# Nanobody variants against a Bacteroidia cupin

Target, a cupin from Bacteroidia: MGKKATNINPFATRDYRFINTSLLTYDLPSLVDTMKHKQAWAEGELNAMVLLKSLDKQIVLTALHEGTEIQSFQSNDSVTFQIIEGKLMFHTQKESVALDKGQLLTLYDKINYRLESEEDTVFLLTIATNNLHGIAT

Starting nanobody: QVQLAESGGGLVQPGGSLRLSCSASGGIRFVVSWGWYRQAPGKQRELVASITANRDGKTNYADSVKGRFTISRDNVEKRVYLEMNNLKPEDTAVYYCNARTLVDEYWGQGTQVTVSS

Predicted complex (target, then binder):
């Protein structure tokens, strides 16, 4: 079962099909508002918008209802969390860190962690992937 | 690259039991839920059971398997299980492990379960 083909970026503020640009822009306040008004949000524990997915990076806007937990296992990716609204806890084997609105955490080491939202929380997730090695297992 | 691998399928008599196991290799990030799906010949793939990644582990089962099947997980070992009891011929299918994350969805290659005399 393969991945879906790359789609046109429906979340960018401009329709890049009609302009020749290397710049993509996003209106995050507007996207957050859209996300919170979707029925999937009212009915689910989370809502995630994949704003960009390329060979070397992904940008994901995520909304979690209070009390949502997400488990993440170590990989070679570099990850950054930027809190837009609410409060997100990071739990590792060694420590717990709380992030409030406006705070940012970057993950450099290969570790396992668990995320926990302390209230309804929105964050921007940036993933940098190193695809230069050529081994896909 | 994340890969899911199922094991534990096989041939069993009606009323018997099997335990399916699924392991994730590679660095799977941002897991929201795990699941088991099945597909019998000529039918669409259907959800059998799912379990959320949160500590409470909320489960959901297809009506046809409630009370007979139990999904469980081990987040530390990145494994998910399906205990199948009181198996019936209509449970015959290829069973697929599934993982949903914030950014993607992963599937295993499937393991055959056959229930017959």
């Amino acid at each position: 079962m393969g991945k879906k083909a790359t789609n046109i970026n429906p979340f960018a503020t401009r329709d890049y099909r009609f302009i020749n640009t290397s710049l993509l822009t996003y209106d995050l306040p507007s996207l957050v508002d859209t996300m919170k008004h979707k029925q999937a949000w009212a009915e689910g524990e989370l809502n995630a918008m994949v704003l960009l997915k390329s060979l070397d990076k992904q940008i994901v806007l995520t909304a979690l209802h209070e009390g949502t937990e997400i488990q993440s296992f170590q990989s070679n990716d570099s990850v950054t969390f930027q809190i837009i609204e609410g409060k997100l806890m990071f739990h590792t084997q060694k420590e717990s860190v709380a992030l409030d609105k406006g705070q940012l955490l970057t993950l450099y080491d290969k570790i396992n962690y668990r995320l926990e939202s302390e209230e309804d929380t929105v964050f921007l997730l940036t993933i940098a992937t190193n695809n230069l090695h050529g081994i896909a297992t | 690259q994340v890969q899911l691998a199922e094991s534990g399928g096989g041939l069993v008599q009606p009323g018997g039991s099997l335990r399916l196991s699924c392991s994730a290799s590679g660095g799977i990030r941002f897991v929201v839920s795990w699941g088991w799906y099945r597909q019998a010949p000529g039918k669409q793939r259907e959800l059998v059971a799912s379990i959320t990644a949160n500590r409470d582990g909320k489960t959901n089962y297809a009506d046809s398997v409630k009370g007979r099947f139990t999904i469980s997980r081990d987040n530390v070992e990145k494994r998910v299980y399906l205990e199948m009891n009181n198996l019936k011929p209509e449970d015959t299918a290829v069973y697929y492990c599934n993982a949903r994350t914030l950014v993607d969805e992963y599937w295993g290659q499937g393991t055959q379960v056959t229930v017959s005399s």

The site lay on the target's strands and neighboring loops. In the nanobody's CDR1, Phe30 sat among target Val79, Phe81, Tyr113, Leu125 and Ile127, while the adjacent backbone hydrogen-bonded along target Gln71 to Phe73. CDR2 faced target Glu69, Arg114 and Glu116, and CDR3 reached target Lys53, Thr62 and Ile70.

All structures and effects on binding were computed, not measured. Numbering runs sequentially along each chain rather than by an antibody scheme, and every mutation was in the binder.

## 1. Positions 27, 28 and 30

The variant with Gly27 to Met, Ile28 to Leu and Phe30 to Leu was predicted to be less able to bind than the starting design. It could not be placed reliably. Leucine may have underfilled the hydrophobic pocket that held Phe30, though the mutations were not separated.

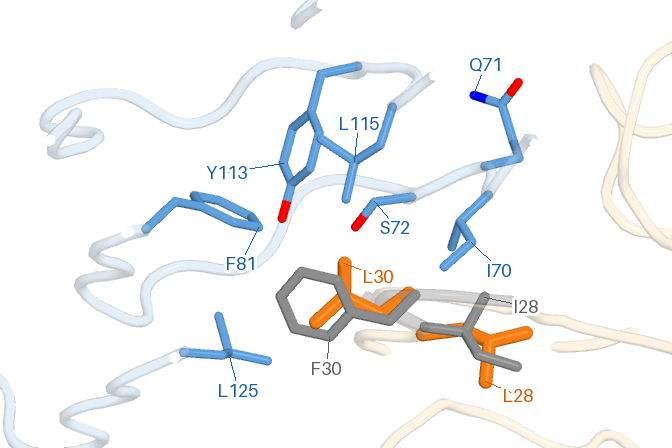
Phe30 to Leu and Ile28 to Leu near target Ser72, Phe81 and Tyr113, with old side chains gray, new ones orange and target residues blue. In every panel, a dashed line is a polar contact in that particular model; a bond that most other predictions lack is treated as absent in the text.

## 2. Position 103

Once Val103 to Ile was in the sequence, predicted affinity was higher. Valine had only grazed the target, whereas the longer isoleucine packed against target Val60. That nonpolar contact apparently outweighed losses elsewhere, including binder Arg29's hydrogen bond to target Ser75. This variant became the current lead.

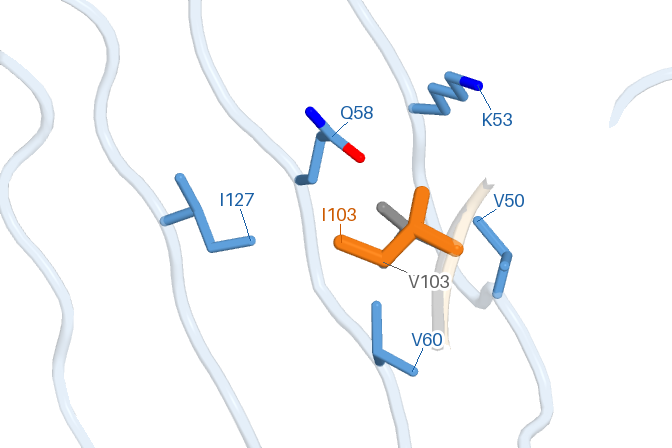
Val103 to Ile near target Val50, Gln58 and Val60.

## 3. Position 55

For Arg55 to Asp, modelled binding seemed weaker than for the current lead. The backbone hydrogen bond to target Glu69 survived, but packing on Glu69 and target Arg114 disappeared. Arginine had sat near the like-charged Arg114, and in this loop aspartate seemingly just traded that repulsion for one with Glu69.

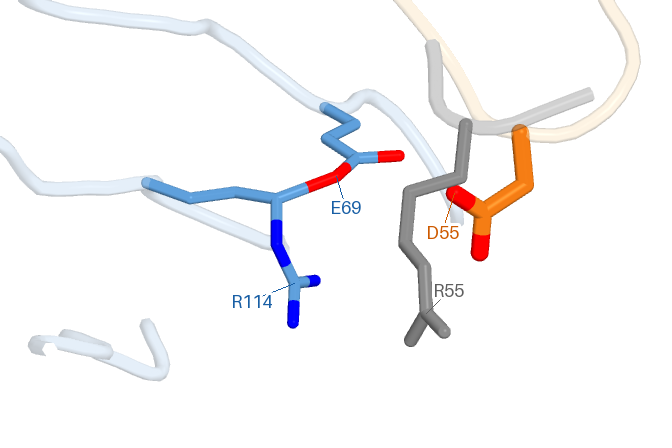
Arg55 to Asp beside target Glu69 and Arg114.

## 4. Position 28

Adding Ile28 to Trp was expected to weaken binding. Both residues packed on target Phe73 and hydrogen-bonded to its backbone, so the contacts did not explain the decline.

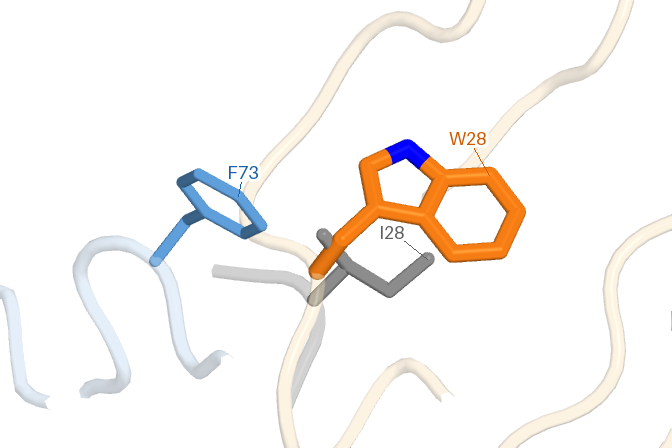
Ile28 to Trp beside target Phe73.

## 5. Positions 29, 30 and 32

Arg29 to Gly, Phe30 to Asp and Val32 to Ile together lowered predicted affinity sharply, leaving no dependable pose. Glycine could not keep Arg29's salt bridge to target Asp77, and aspartate offered a charge to a hydrophobic pocket. Either could have contributed.

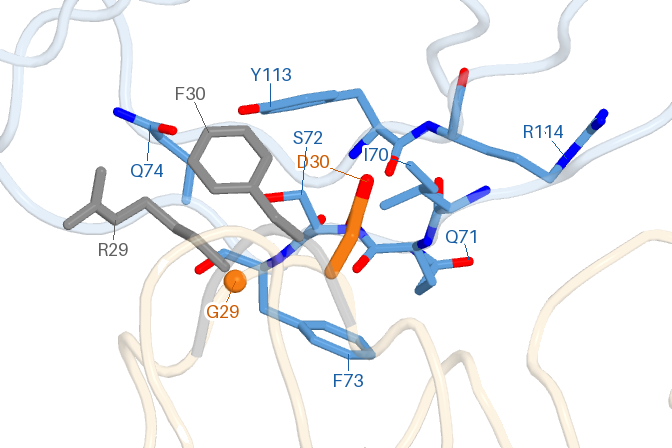
Phe30 to Asp and Arg29 to Gly, laid onto the earlier design's pose, near target Ser72, Phe73 and Tyr113.

## 6. Positions 30, 32 and 103

With Phe30 to Tyr, Val32 to Trp and Ile103 to Tyr, the binder was modelled to bind far more loosely. Its placement was uncertain. Larger side chains may have crowded the pocket and the contacts with target Leu46 and Val60.

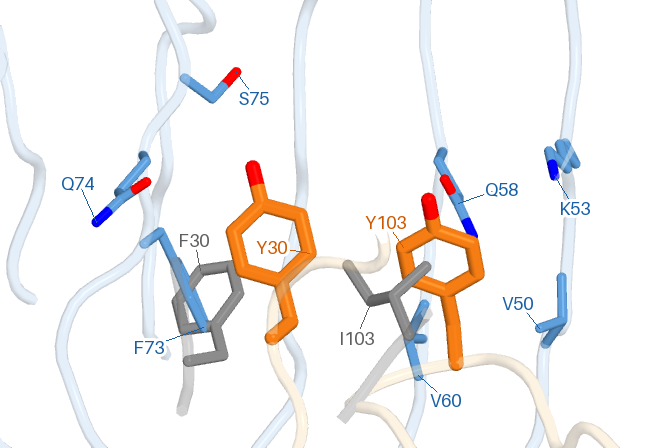
Phe30 to Tyr and Ile103 to Tyr, with target Val50, Val60 and Phe73.

## 7. Position 30

The Phe30 to Tyr variant was predicted to be much less able to bind. Tyrosine hydrogen-bonded to target Tyr113 but lost packing on target Val79, Phe81 and Ile127, while binder Ile28 let go of target Phe73. The pocket seemed unable to take an extra hydroxyl without displacing the loop.

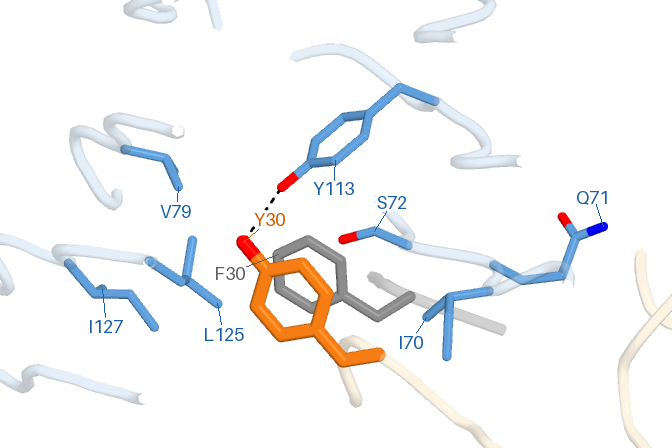
Phe30 to Tyr among target Val79, Tyr113, Leu125 and Ile127.

## 8. Positions 54, 55 and 56

Once Asn54 to Gly, Arg55 to Asp and Asp56 to Lys were in place, computed affinity was much higher. Asp56 had made no lasting contact, but Lys56 formed a salt bridge with target Glu116, hydrogen-bonded to the backbone of target Gly67 and engaged target Glu69. Asp55, though still near Glu69, now formed a salt bridge with target Arg114. Gly54 gave up asparagine's contacts with Glu69.

Since Asp55 alone had fared worse, its value appeared to depend on its neighbors. Glycine may have let the loop bend to pair opposite charges. All three mutations were carried into the current lead.

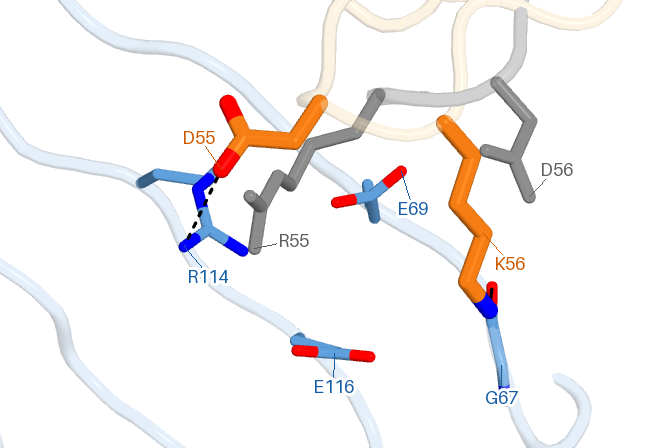
Arg55 to Asp and Asp56 to Lys with target Gly67, Glu69, Arg114 and Glu116.

## 9. Position 102

Predicted binding for Leu102 to Gln fell below that of the current lead. Leucine had packed on target Leu46, Thr62 and Ile70, while glutamine only hydrogen-bonded to Thr62. A polar bond was probably poor compensation on this largely nonpolar patch.

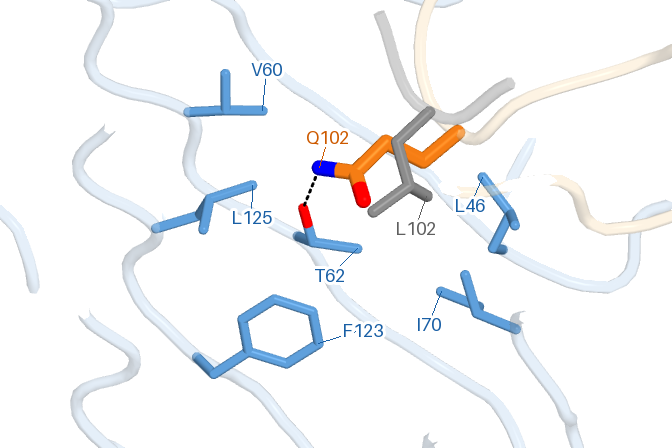
Leu102 to Gln near target Leu46, Thr62 and Ile70.

## 10. Positions 27, 54 and 102

Adding Gly27 to Asp, Gly54 to Arg and Leu102 to Pro was expected to make binding far weaker. The pose shifted, with Asp27 against target Phe73 and Ser75, and Arg54 reaching target Gly44, Glu45 and His65. Pro102 retained only target Thr62, and binder Ile28 lost Phe73. The new contacts apparently did not replace the old, though no single mutation could be blamed.

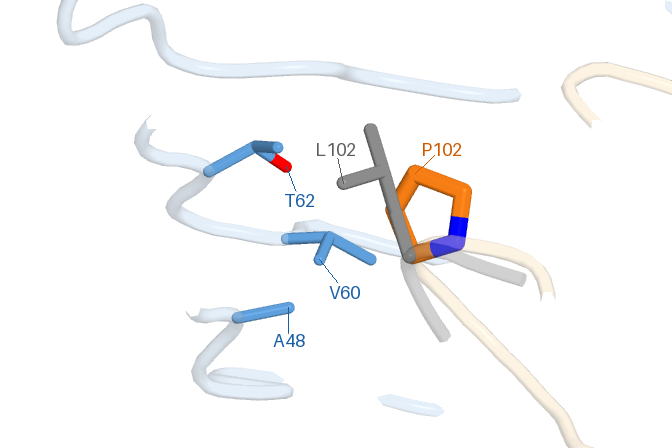
Leu102 to Pro near target Ala48, Val60 and Thr62, with the old binder laid onto the new pose.

## 11. Positions 28, 30 and 54

Ile28 to Thr, Phe30 to Trp and Gly54 to Ile together lowered modelled affinity greatly. Thr28 scarcely reached target Phe73. Trp30 occupied the pocket, but both positions lost their backbone hydrogen bonds. Ile54 packed along target Thr68 to Ile70, while binder Asp55 lost its hydrogen bond to target Glu69 and its packing on target Arg114. Added bulk may have unseated both loops.

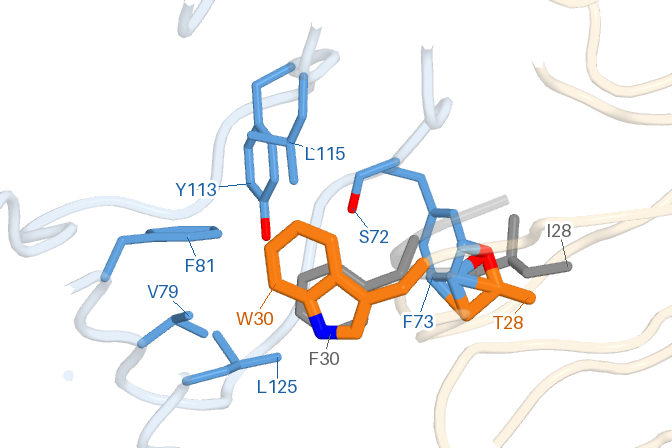
Phe30 to Trp and Ile28 to Thr near target Phe73, Phe81 and Tyr113.

## 12. Positions 29, 32 and 55

With Arg29 to Lys, Val32 to Thr and Asp55 to Arg, the binder was predicted to bind more loosely. Lys29 kept the salt bridge to target Asp77, and Thr32 still packed on target Leu46. The likelier cost was Arg55, which replaced attraction to target Arg114 with like charge. Binder Lys56 also lost its bond to target Gly67.

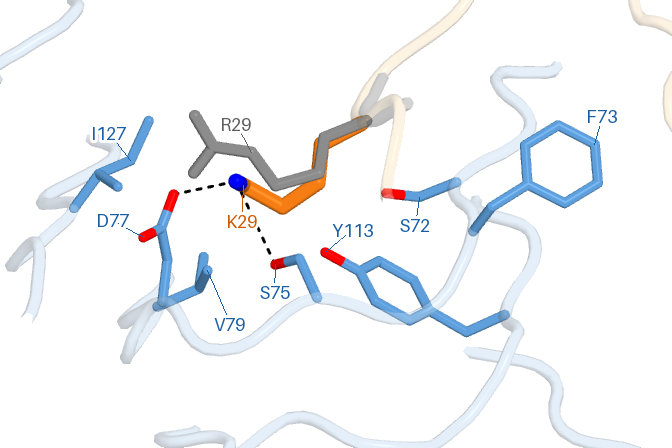
Arg29 to Lys near target Ser75, Asp77 and Val79.

## 13. Position 32

The Val32 to Leu variant was predicted to be about as able to bind as the current lead. Leucine kept target Leu46 and also reached target Ile70, with no evident benefit. It was not carried forward.

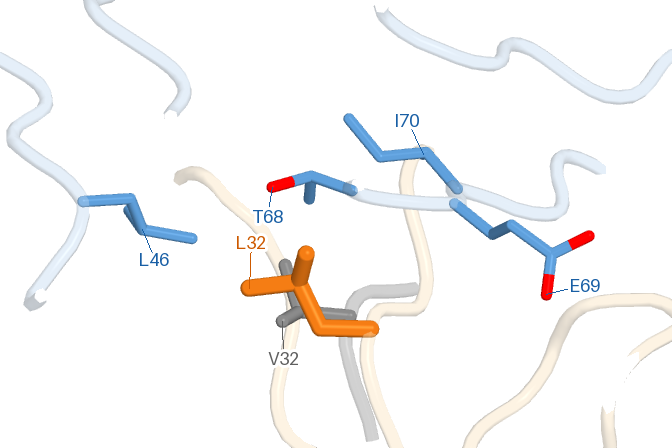
Val32 to Leu near target Leu46 and Ile70.

## 14. Position 30

Once Phe30 to Gly was in the sequence, computed affinity was far lower, and no trustworthy pose emerged. Glycine had no side chain to fill the pocket and would also loosen the backbone, suggesting that the phenyl ring anchored CDR1.

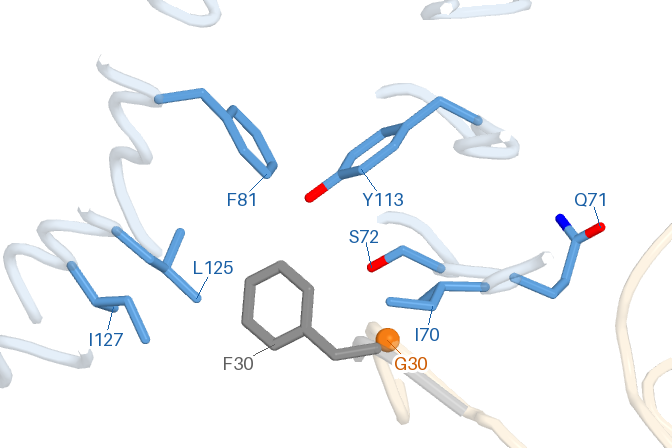
Phe30 to Gly, laid onto the earlier design's pose, near target Phe81, Tyr113 and Leu125.

## 15. Positions 32, 34 and 100

For Val32 to Phe, Trp34 to Leu and Arg100 to Val, modelled binding seemed weaker than for the current lead. Phe32 extended from target Leu46 to Thr68 and Ile70, and Val100 reached target Pro10. Leu34, however, lost tryptophan's packing on target Phe73. That was a plausible cost, although it was not isolated.

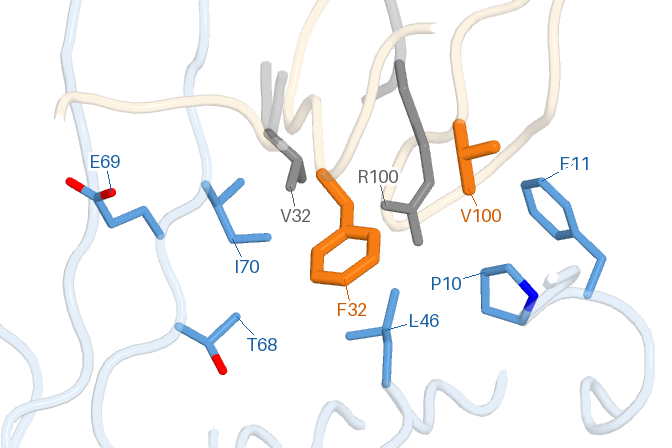
Val32 to Phe and Arg100 to Val near target Pro10, Leu46 and Ile70.

## 16. Positions 30, 54 and 55

Adding Phe30 to Tyr, Gly54 to Tyr and Asp55 to Asn was expected to weaken binding greatly. In a different pose, Tyr30 left most of the pocket and hydrogen-bonded to target Ser75 and Asp77. Tyr54 lay against target Leu46, Thr68 and Ile70, and neutral Asn55 lacked the salt bridge to target Arg114. Tyr30 alone had already caused a large predicted loss, so the others' share was unclear.

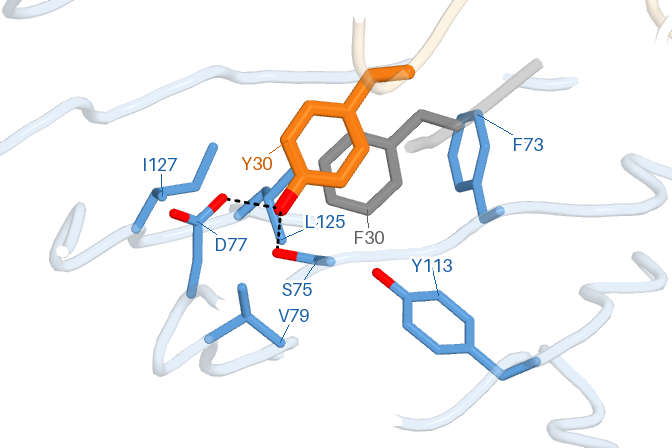
Phe30 to Tyr near target Phe73, Ser75 and Asp77.

## 17. Position 55

Relative to the current lead, Asp55 to Arg lowered predicted affinity. Arginine kept the backbone bond to target Glu69 but put positive charge beside target Arg114, and binder Lys56 lost its salt bridge to target Glu116. Aspartate thus appeared preferable when flanked by Gly54 and Lys56, the reverse of the result in the original loop.

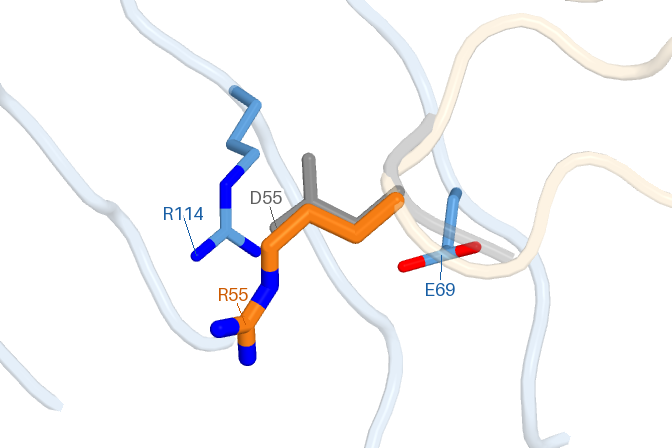
Asp55 to Arg beside target Glu69 and Arg114.

## The resulting design

The best design was variant 8, which combined Val103 to Ile with Asn54 to Gly, Arg55 to Asp and Asp56 to Lys. Its interface was modelled with confidence, and its predicted binding was far stronger than at the start.

Final nanobody: QVQLAESGGGLVQPGGSLRLSCSASGGIRFVVSWGWYRQAPGKQRELVASITAGDKGKTNYADSVKGRFTISRDNVEKRVYLEMNNLKPEDTAVYYCNARTLIDEYWGQGTQVTVSS

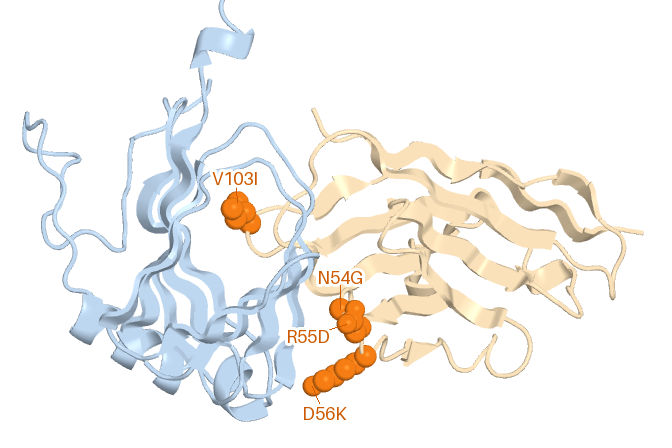
The final complex, with the target pale blue, the binder pale orange and side chains that differ from the start as orange spheres.

## What the target wanted

The predictions favored phenylalanine at binder position 30, filling the pocket of target Val79, Phe81, Tyr113, Leu125 and Ile127. Every variant that replaced it fared worse. Around it, the favored design kept CDR1's backbone bonds, Ile28 and Trp34 against target Phe73, and a positive residue at 29 facing target Asp77. Position 32 accepted valine or leucine.

In CDR2, the predictions favored Gly54, Asp55 and Lys56 as a set, with the acid facing target Arg114 and the base facing target Glu116. In CDR3, they favored aliphatic side chains, with Leu102 on target Leu46, Thr62 and Ile70, and Ile103 on target Val60. Binder Asp104 paired with target Lys53 but was never varied.

They argued against tryptophan at 28, glutamine at 102 and reversing the charge at 55 without regard to its neighbors. Bulky residues at 54 also looked unfavorable, though they appeared only alongside other mutations.